Interface mutations in an antibody Fv designed against a WGR domain-containing protein

The target was a WGR domain-containing protein from Altericroceibacterium spongiae.

Target sequence: MEELQIYWRAEDPARNIARAYHLSVSHDLFGWICVETRWGRIGCTGQSQRRAFPEEQEARRYIRSIMRKRATAPARIGTAYRIVEGSENQINI

Starting Fv, with the heavy and light chains each numbered sequentially: VH: EVKLQESGPSLVKPSQTLSLTCSVTGDSIKVNLLSWIRQFPGNRLEYMGFVYSEGIPVYNPSLKSRISITRDTSKNQYYLDLNSVTTEDTAVYYCANDKGDYWGQGTTVTVSS VL: DIELTQSPATLSVTPGNSVSISCRASQSVFQRNNKIYLFWYQQKSHESPRLLIKYASTLESGIPSRFSGSGSGTDFTLSINSVETEDLAVYFCQQANLYTATFGGGTKLEIK

Predicted complex (target, then binder):
């Protein structure tokens, strides 16, 4: 599974929406696939979460759920997330 | 920068439980996985087990019946308990991070009557 | 379990000469994402191990370029070009495989 970084933003000043989301995929010294997410208001520290998976398919399933949540933002929060760095095409999912 | 430091008793009697603490200071958010490694007299290194900061530990099968690795994320501390020790458990005990680039200084534990 | 056999057990060298240390695995070392999970450490007297080489051939940040690693499968080599007196240490290889890690028995480098 390839390592990658993807950064999103969702911005709508009229609704006071200024959100950032970051996805990072890496490997540790035992070969586990590490998925880190960071999110919050643009300019703030925000929150983060890390999960590690020994199995590639479990990591891919988790990453797909993250991407789906970004893609469904218009229906959930009325504003789209856009990619500002990185690419969804880096992940074969 | 991350700093790891082992602490605990230097002398433990046979049949007792050896309990050690690894304290993580500095940029502790960078530590994702913590390993315990020991070094016997004569330099042989043995990997004991690891734990993610938010996960279930993984143990060396040779120690599985005697070992427990736990953590307290609010204190940035990781713990090693080794039950029913013998003189063959005399070693220097290290903790190390997920990248292998930070090791503690080690703590010498002697198991003796 | 993968056993790692290092050779030689002891190596004596004059400063300025080059040396190689062998690490042989009982079966192929784990690979994922084009990374070979084989590592080299240096341990000086009364110190903790220091990571030199990761993923068989990648030099760790801050390590002198006279150190290099090579190999794949079951055969791996640590090379020290133009050994310096500060290189007096024991050298260990280590492999990792999702749930386990093992170390070689070590090679003591002595300076003549």
């Amino acid at each position: 599974m390839e390592e990658l970084q993807i950064y999103w933003r969702a911005e709508d000043p009229a609704r006071n929406i200024a959100r950032a989301y970051h996805l990072s995929v890496s490997h540790d010294l035992f070969g586990w696939i590490c998925v880190e997410t960071r999110w919050g208001r643009i300019g703030c520290t925000g929150q983060s979460q890390r999960r590690a998976f020994p199995e590639e398919q479990e990591a891919r399933r988790y990453i797909r759920s993250i991407m789906r949540k970004r893609a469904t933002a218009p229906a959930r929060i009325g504003t789209a997330y856009r990619i500002v760095e990185g690419s969804e095409n880096q992940i074969n999912i | 920068e991350v700093k790891l430091q082992e602490s605990g008793p230097s002398l433990v009697k046979p049949s007792q439980t050896l309990s050690l603490t690894c304290s993580v200071t500095g940029d502790s958010i960078k530590v994702n996985l913590l390993s315990w490694i020991r070094q016997f007299p004569g330099n042989r290194l043995e990997y004991m087990g690891f734990v993610y900061s938010e996960g279930i530990p993984v143990y060396n099968p040779s120690l599985k019946s005697r070992i427990s690795i736990t953590r307290d994320t609010s204190k940035n501390q990781y713990y090693l308990d080794l039950n029913s020790v013998t003189t063959e458990d005399t070693a220097v005990y290290y903790c190390a991070n997920d990248k292998g680039d930070y090791w503690g200084q080690g703590t010498t534990v002697t198991v003796s009557s | 379990d993968i056993e790692l056999t290092q050779s030689p057990a002891t190596l004596s060298v004059t400063p300025g000469n080059s040396v190689s240390i062998s690490c042989r695995a009982s079966q192929s070392v784990f690979q994922r994402n084009n990374k070979i999970y084989l590592f080299w450490y240096q341990q000086k007297s009364h110190e903790s191990p220091r990571l030199l080489i990761k993923y068989a051939s990648t030099l760790e940040s801050g390590i002198p370029s006279r150190f290099s690693g090579s190999g794949s499968g079951t055969d791996f080599t640590l090379s020290i070009n133009s050994v310096e007196t500060e290189d007096l240490a024991v050298y260990f290889c280590q492999q990792a495989n999702l749930y386990t890690a093992t170390f070689g028995g070590g090679t003591k480098l002595e300076i003549k």

Every structure and every effect on binding described here was predicted by computation, not measured.

The first step combined heavy N32W, light K35T and light L98F, and the variant was expected to be a much weaker binder than the parent sequence. No reliable complex emerged. In the parent, heavy Asn32 hydrogen-bonded to target Arg50, light Lys35 formed a salt bridge with target Glu3, and light Leu98 in CDR-L3 lay against target Gly31 and Trp32. The mutations removed a charge and added two bulky rings, but their effects could not be separated.

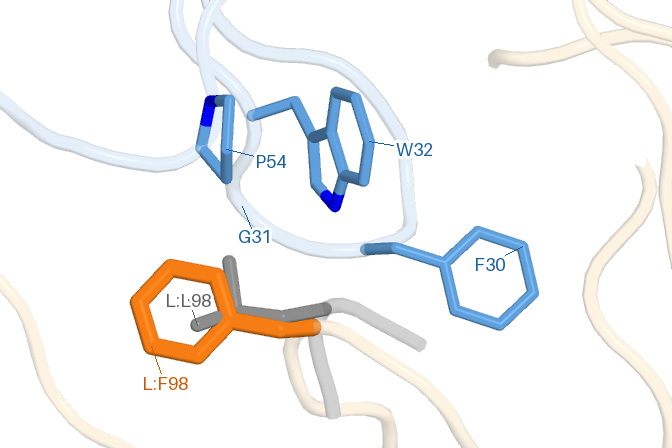
Light L98F near target Phe30, Gly31 and Trp32, with the old side chain gray, the new one orange and the target's residues blue. Throughout, dashed lines are the polar contacts of just the one model drawn; the text counts only contacts that most of the models share.

With heavy K30G, heavy D98W and light F39L, expected binding was about the same. Heavy position 30 only grazed the target before and after, and light Leu39 still met target Leu29. In CDR-H3, heavy Trp98 leaned on target Asp28 but lost the aspartate's main-chain hydrogen bond to target Leu29, apparently an even exchange. The parent sequence was kept.

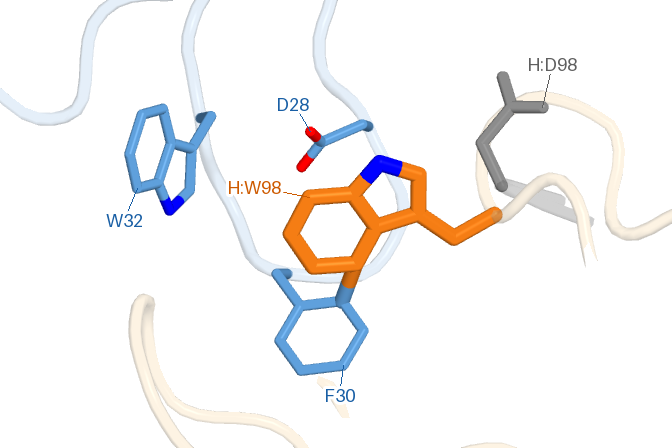
Heavy D98W beside target Asp28, Phe30 and Trp32.

Heavy I29M, light F39M and light L98T gave what was expected to be a far weaker binder, with no dependable pose. Heavy Ile29 had bonded to target Arg50 through its backbone, and light Phe39 had covered target Leu29. Light Leu98 had made backbone hydrogen bonds to target Phe30 and Trp32, which a polar, beta-branched threonine may have disturbed.

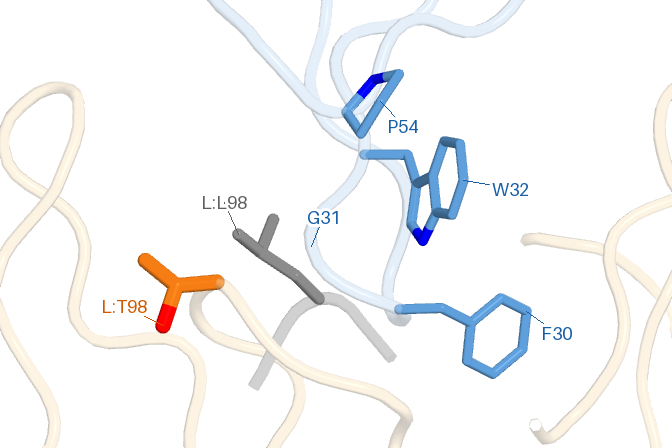
Light L98T beside target Phe30, Gly31 and Trp32.

A much weaker binder was also expected from heavy Y52M, light F30T and light T100L, which could not be placed on the target with confidence. Methionine could not supply the hydrogen bond from heavy Tyr52 in CDR-H2 to target Asp28. Both light residues had only brushed the target, so their part might have been in shaping the loops.

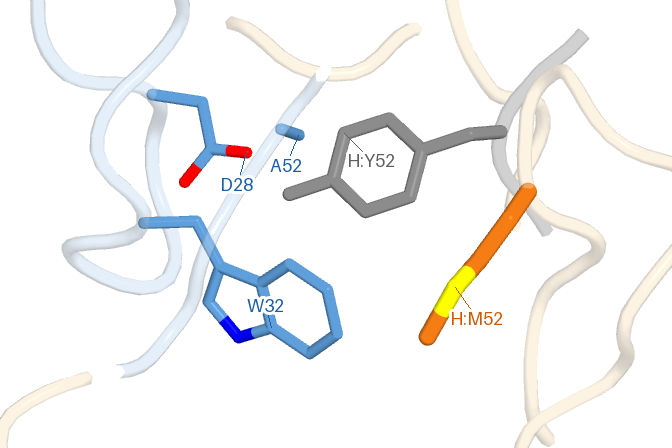
Heavy Y52M, laid onto the parent's pose, near target Asp28, Trp32 and Ala52.

Step 5 introduced heavy D98M, light Y99F and light A101F, and the result was expected to be a weaker binder. Its pose was uncertain. Heavy Asp98 had bonded to the backbone of target Leu29, light Tyr99 had rested on target Trp32 and Pro54, and light Ala101 had touched target Phe30. A ring in place of that alanine may have crowded the target's own ring.

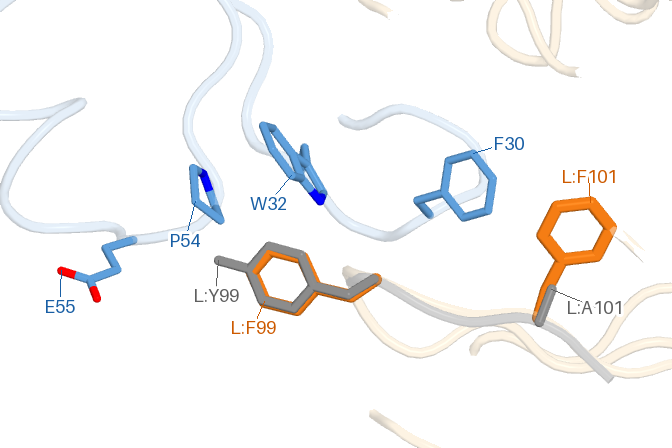
Light Y99F and A101F near target Phe30, Trp32 and Pro54.

Heavy N32Q, heavy Y52M and light Y37H left expected binding essentially unchanged, and were not retained. Heavy Gln32 and Met52 kept some packing but lost the hydrogen bonds to target Arg50 and Asp28, respectively. Light His37 traded the tyrosine's cover of target Leu29, Phe30 and Gly31 for a hydrogen bond to the Leu29 backbone. Because Y52M was tolerated here, it was unlikely to explain step 4 alone.

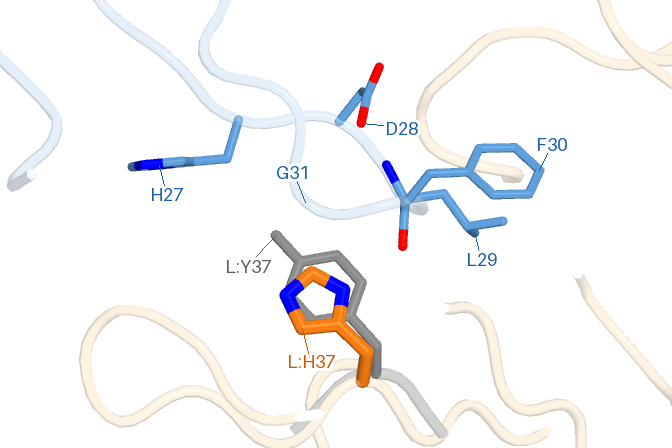
Light Y37H beside target Leu29, Phe30 and Gly31.

The variant with heavy Y52R and light N33Y was expected to be a stronger binder, and it became the parent sequence. Heavy Arg52 turned the hydrogen bond with target Asp28 into a salt bridge while staying against target Trp32 and Ala52. In CDR-L1, Asn33 had met only target His27, whereas light Tyr33 spread over target Met1, His27, Ile33 and Glu56, hydrogen-bonding to Glu56 and the Met1 backbone. Either the charge pair or the wider coverage could have helped.

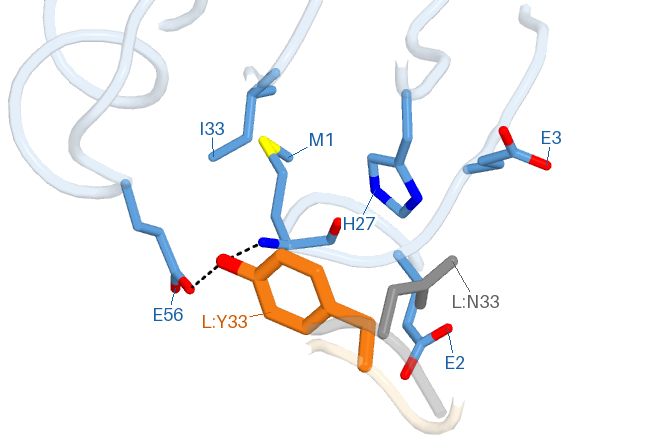
Light N33Y among target Met1, His27, Ile33 and Glu56.

Adding heavy E54Q, heavy D98N and light Y33F produced what was expected to be a stronger binder again, and all three were carried forward. Heavy Asn98 kept the main-chain bond to target Leu29 and now lay against target Asp28 and Phe30, plausibly because a neutral amide was no longer repelled by Asp28. Light Phe33 gave up the tyrosine's hydrogen bonds but stayed on target Met1, His27 and Ile33. Heavy Gln54 lost the glutamate's contacts with target Arg51 and Ala52, and heavy Arg52 lost its bridge to target Asp28, suggesting that none of these was essential.

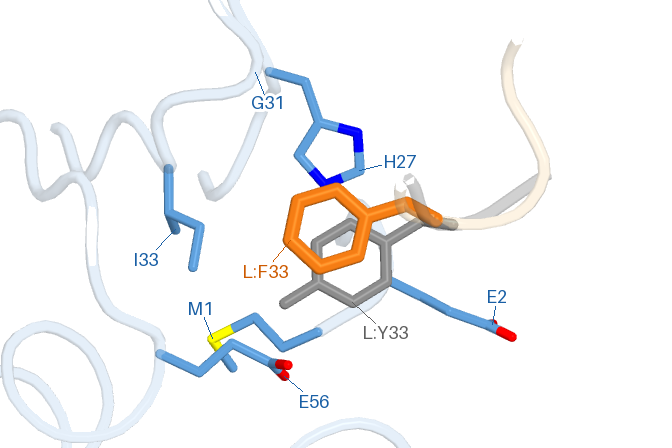
Light Y33F near target Met1, His27 and Ile33.

Heavy V58S, heavy N98L and light Y37F were together expected to make a far weaker binder, and no trustworthy complex was obtained. Serine offered target Trp32 less nonpolar surface than heavy Val58 had, heavy Leu98 put a hydrocarbon beside the acidic target Asp28, and light Phe37 lacked the hydroxyl of the tyrosine that had covered target Leu29 to Gly31. Any of these could have contributed.

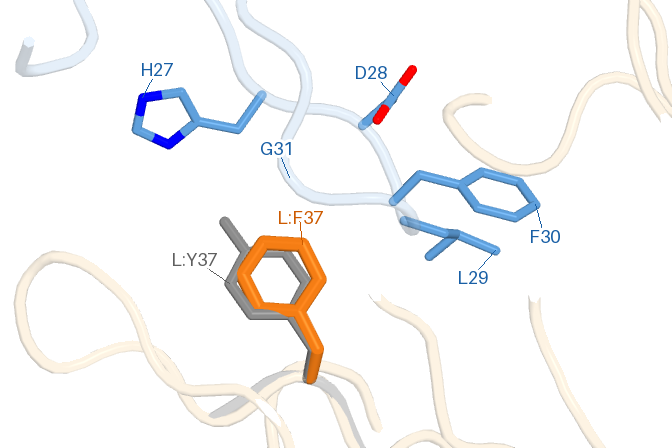
Light Y37F, laid onto the parent's pose, near target Leu29, Phe30 and Gly31.

In step 10, heavy V31M, light R32S and light F39G likewise gave an expected binder much weaker than the parent, without a settled pose. Light Arg32 had hydrogen-bonded to the backbone of target Gly31 and Pro54, a reach that serine probably could not match. Glycine removed the light Phe39 ring from target Leu29, while heavy Val31 had bonded through its backbone to target Arg50.

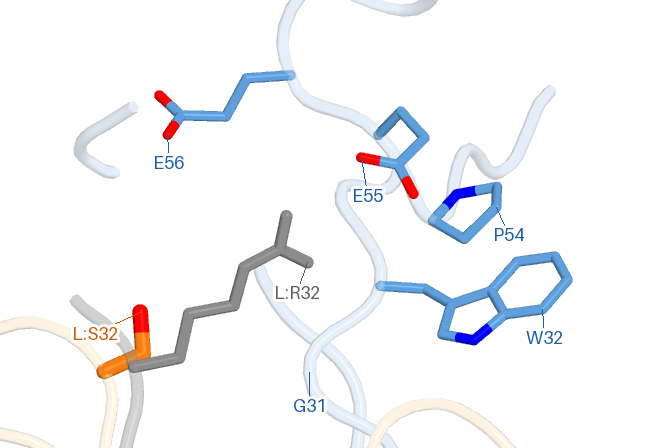
Light R32S, laid onto the parent's pose, near target Gly31 and Pro54.

The pair heavy N32W and light F33T was expected to be a much weaker binder. Heavy Trp32 in CDR-H1 touched target Cys34, Glu36 and Arg50 but lost the asparagine's hydrogen bond to the target Arg51 backbone. The neighboring heavy Leu33 came away from target Trp32 and Ala52, as though the large ring had pushed the loop aside. Light Thr33 met target Glu2 and His27 but no longer Met1 or Ile33.

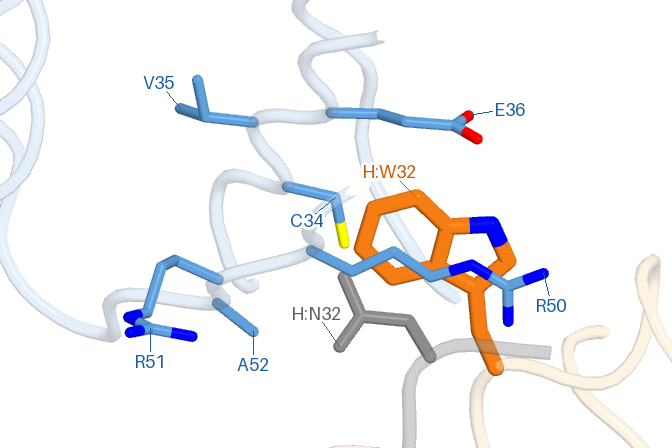
Heavy N32W beside target Cys34, Glu36, Arg50 and Arg51.

Heavy V58Y with heavy K99D made little difference to expected binding, so the parent sequence stood. Heavy Tyr58 sat on target Trp32, as valine had. Reversing the charge at heavy position 99 in CDR-H3 exchanged contacts with target Ser26 and Asp28 for a salt bridge to target Arg50. The loss of CDR-H1 hydrogen bonds to target Arg50 and Arg51 may have offset that gain.

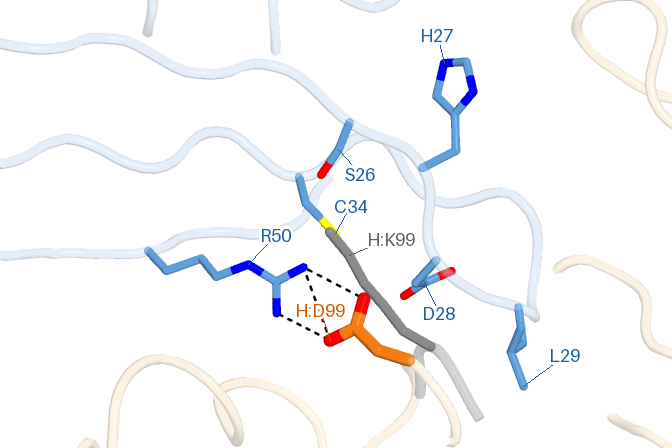
Heavy K99D near target Ser26, Asp28 and Arg50.

Three CDR-H2 mutations, heavy R52T, S53P and V58Y, yielded what was expected to be a stronger binder, which became the parent sequence. Heavy Thr52 gave up the arginine's bonds to target Ala52 and Glu58 but, like heavy Tyr58, stayed on target Trp32. Heavy Pro53 lay along target Arg50, Arg51 and Ala52, where serine had scarcely reached, and heavy Gln54 now met target Arg51 and bonded to the Ala52 backbone. A smaller residue followed by a rigid proline may have seated the loop closer to this strand.

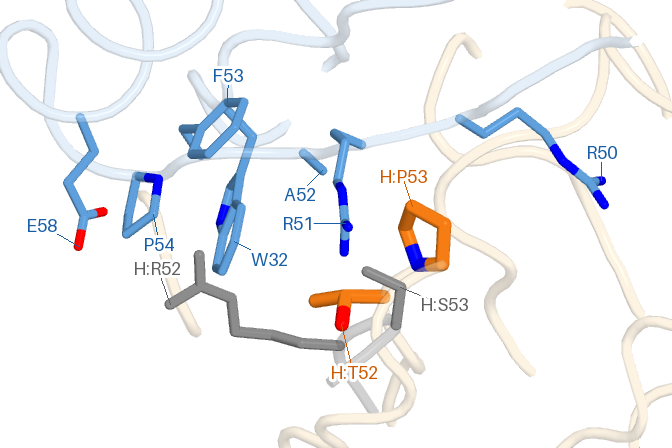
Heavy R52T and S53P near target Trp32, Arg50, Arg51 and Ala52.

A weaker binder was expected when heavy V31M was combined with heavy K99I. Heavy Met31 kept its backbone bond to target Arg50 and added packing on target Glu36 and Ser48 to Arg50, but heavy Asp27 lost its salt bridge to target Arg38. Heavy Ile99 touched only target Arg50, forfeiting the lysine's hydrogen bond to target Ser26 and its salt bridge, in this parent, to target Glu36. The extra nonpolar contact apparently did not repay the polar losses.

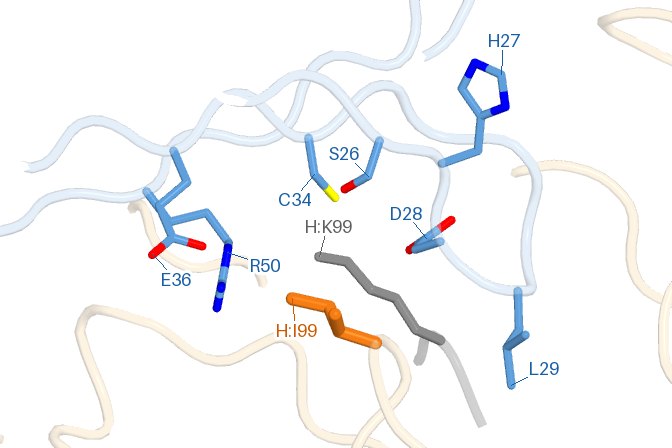
Heavy K99I near target Ser26, Asp28, Glu36 and Arg50.

Light Y37L and light L98V were expected to give a far weaker binder. Light Leu37 reached target Phe30 but not Leu29 or Gly31. Light Val98 kept the backbone hydrogen bonds to target Phe30 and Trp32, yet its packing shifted from Gly31 to Trp32. Both smaller side chains thus withdrew from target Gly31, which suggested that a close fit around this loop mattered.

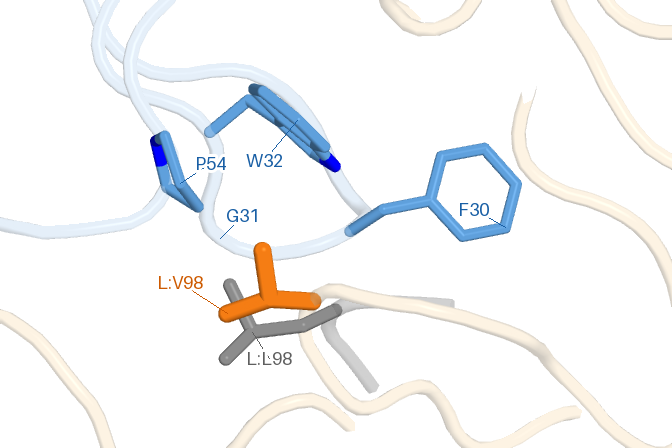
Light L98V beside target Phe30, Gly31, Trp32 and Pro54.

After heavy I29V and light K35R, the variant was expected to bind about as well as the parent, which was retained. Heavy Val29 met target Glu36, Arg38, Ser48 and Arg50 just as isoleucine had. Light Arg35 preserved the salt bridge to target Glu3 and the hydrogen bond to target His27, consistent with the conservative chemistry of both mutations.

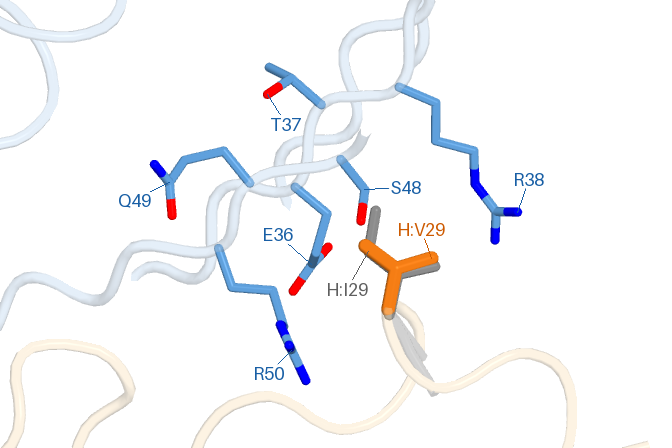
Heavy I29V among target Glu36, Arg38, Ser48 and Arg50.

Heavy T52R, heavy Q54E and light F33N each restored an earlier residue, and the combination was expected to be a much weaker binder. Heavy Arg52 regained its salt bridge to target Asp28, but heavy Glu54 lost steady contact with the target. Light Asn33 bonded to the target Met1 backbone in place of the ring's packing on target His27, Ile33 and Glu56. As in step 11, the decline accompanied loss of that ring, although neither step isolated it.

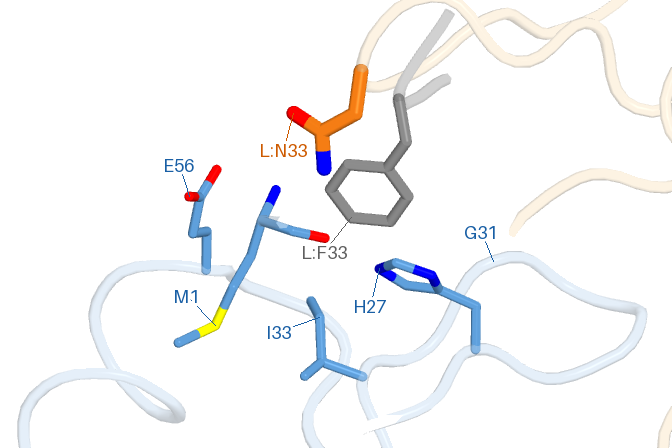
Light F33N near target Met1, His27, Ile33 and Glu56.

With heavy N32K, heavy Y58L and light R32Q, a far weaker binder was expected, and no credible pose was found. Heavy Asn32 had hydrogen-bonded to target Glu36 and the Arg51 backbone, in a site that may have been too tight for lysine. Heavy Leu58 offered target Trp32 no ring, though valine had served there earlier. Light Gln32 lacked the length and charge of the arginine that had reached the backbone of target Gly31 and Pro54.

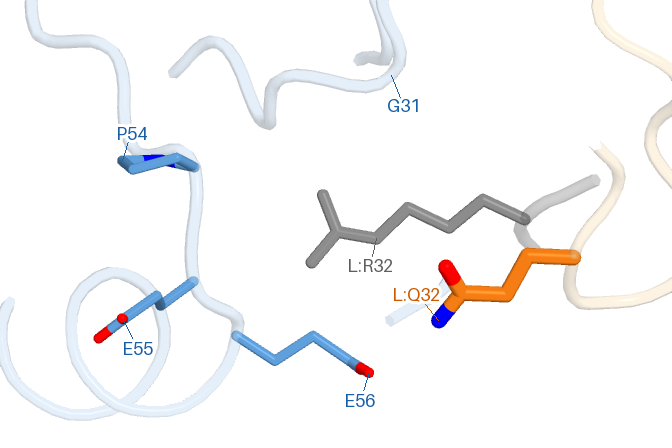
Light R32Q, laid onto the parent's pose, near target Gly31 and Pro54.

The best design was the parent sequence established in step 13. It differed from the start by heavy Y52T, S53P, E54Q, V58Y and D98N and light N33F, had a confidently modelled interface, and was expected to be a far stronger binder.

Final Fv: VH: EVKLQESGPSLVKPSQTLSLTCSVTGDSIKVNLLSWIRQFPGNRLEYMGFVTPQGIPYYNPSLKSRISITRDTSKNQYYLDLNSVTTEDTAVYYCANNKGDYWGQGTTVTVSS VL: DIELTQSPATLSVTPGNSVSISCRASQSVFQRFNKIYLFWYQQKSHESPRLLIKYASTLESGIPSRFSGSGSGTDFTLSINSVETEDLAVYFCQQANLYTATFGGGTKLEIK

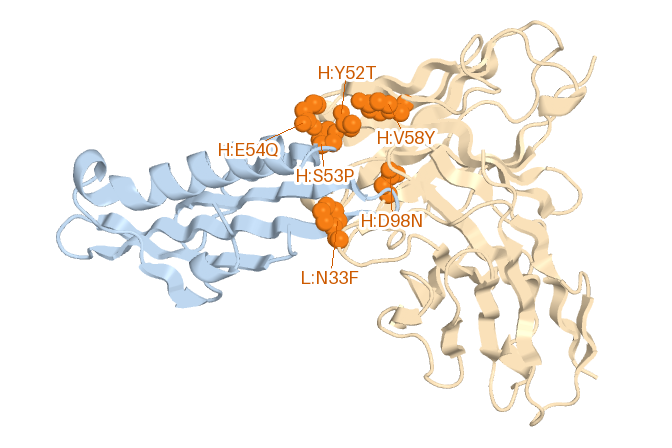
The final complex, with the target pale blue, the Fv pale orange and the side chains that differ from the start as orange spheres.

Because mutations were always made in groups, the preferences at single positions remained inferences. The predictions favored enclosing the target's Leu29, Phe30, Gly31 and Trp32 with aromatic and nonpolar side chains: heavy Tyr47, Phe50 and Tyr58, and light Tyr37, Phe39, Leu98, Tyr99 and Ala101. Main-chain hydrogen bonds from heavy Asn98 and light Leu98 anchored this stretch. They also favored an aromatic ring at light 33 over target His27 and Ile33, a neutral amide at heavy 98 beside target Asp28, and a compact threonine, proline and glutamine run at heavy 52 to 54, against target Trp32 and Arg50 to Ala52.

Around that core, the predictions favored keeping light Arg32 for the target backbone, a positive charge at light 35 for target Glu3, heavy Asp27 for target Arg38, and a small branched residue at heavy 29. Heavy 99 suited a charged side chain, with lysine pairing to target Glu36, and heavy 32 suited an amide. Changes to avoid, seen only in variants expected to be weaker binders, included any tested replacement of light Leu98 or Arg32, tryptophan or lysine at heavy 32, methionine at heavy 31, and exchanging the ring at light 33 for a small polar residue.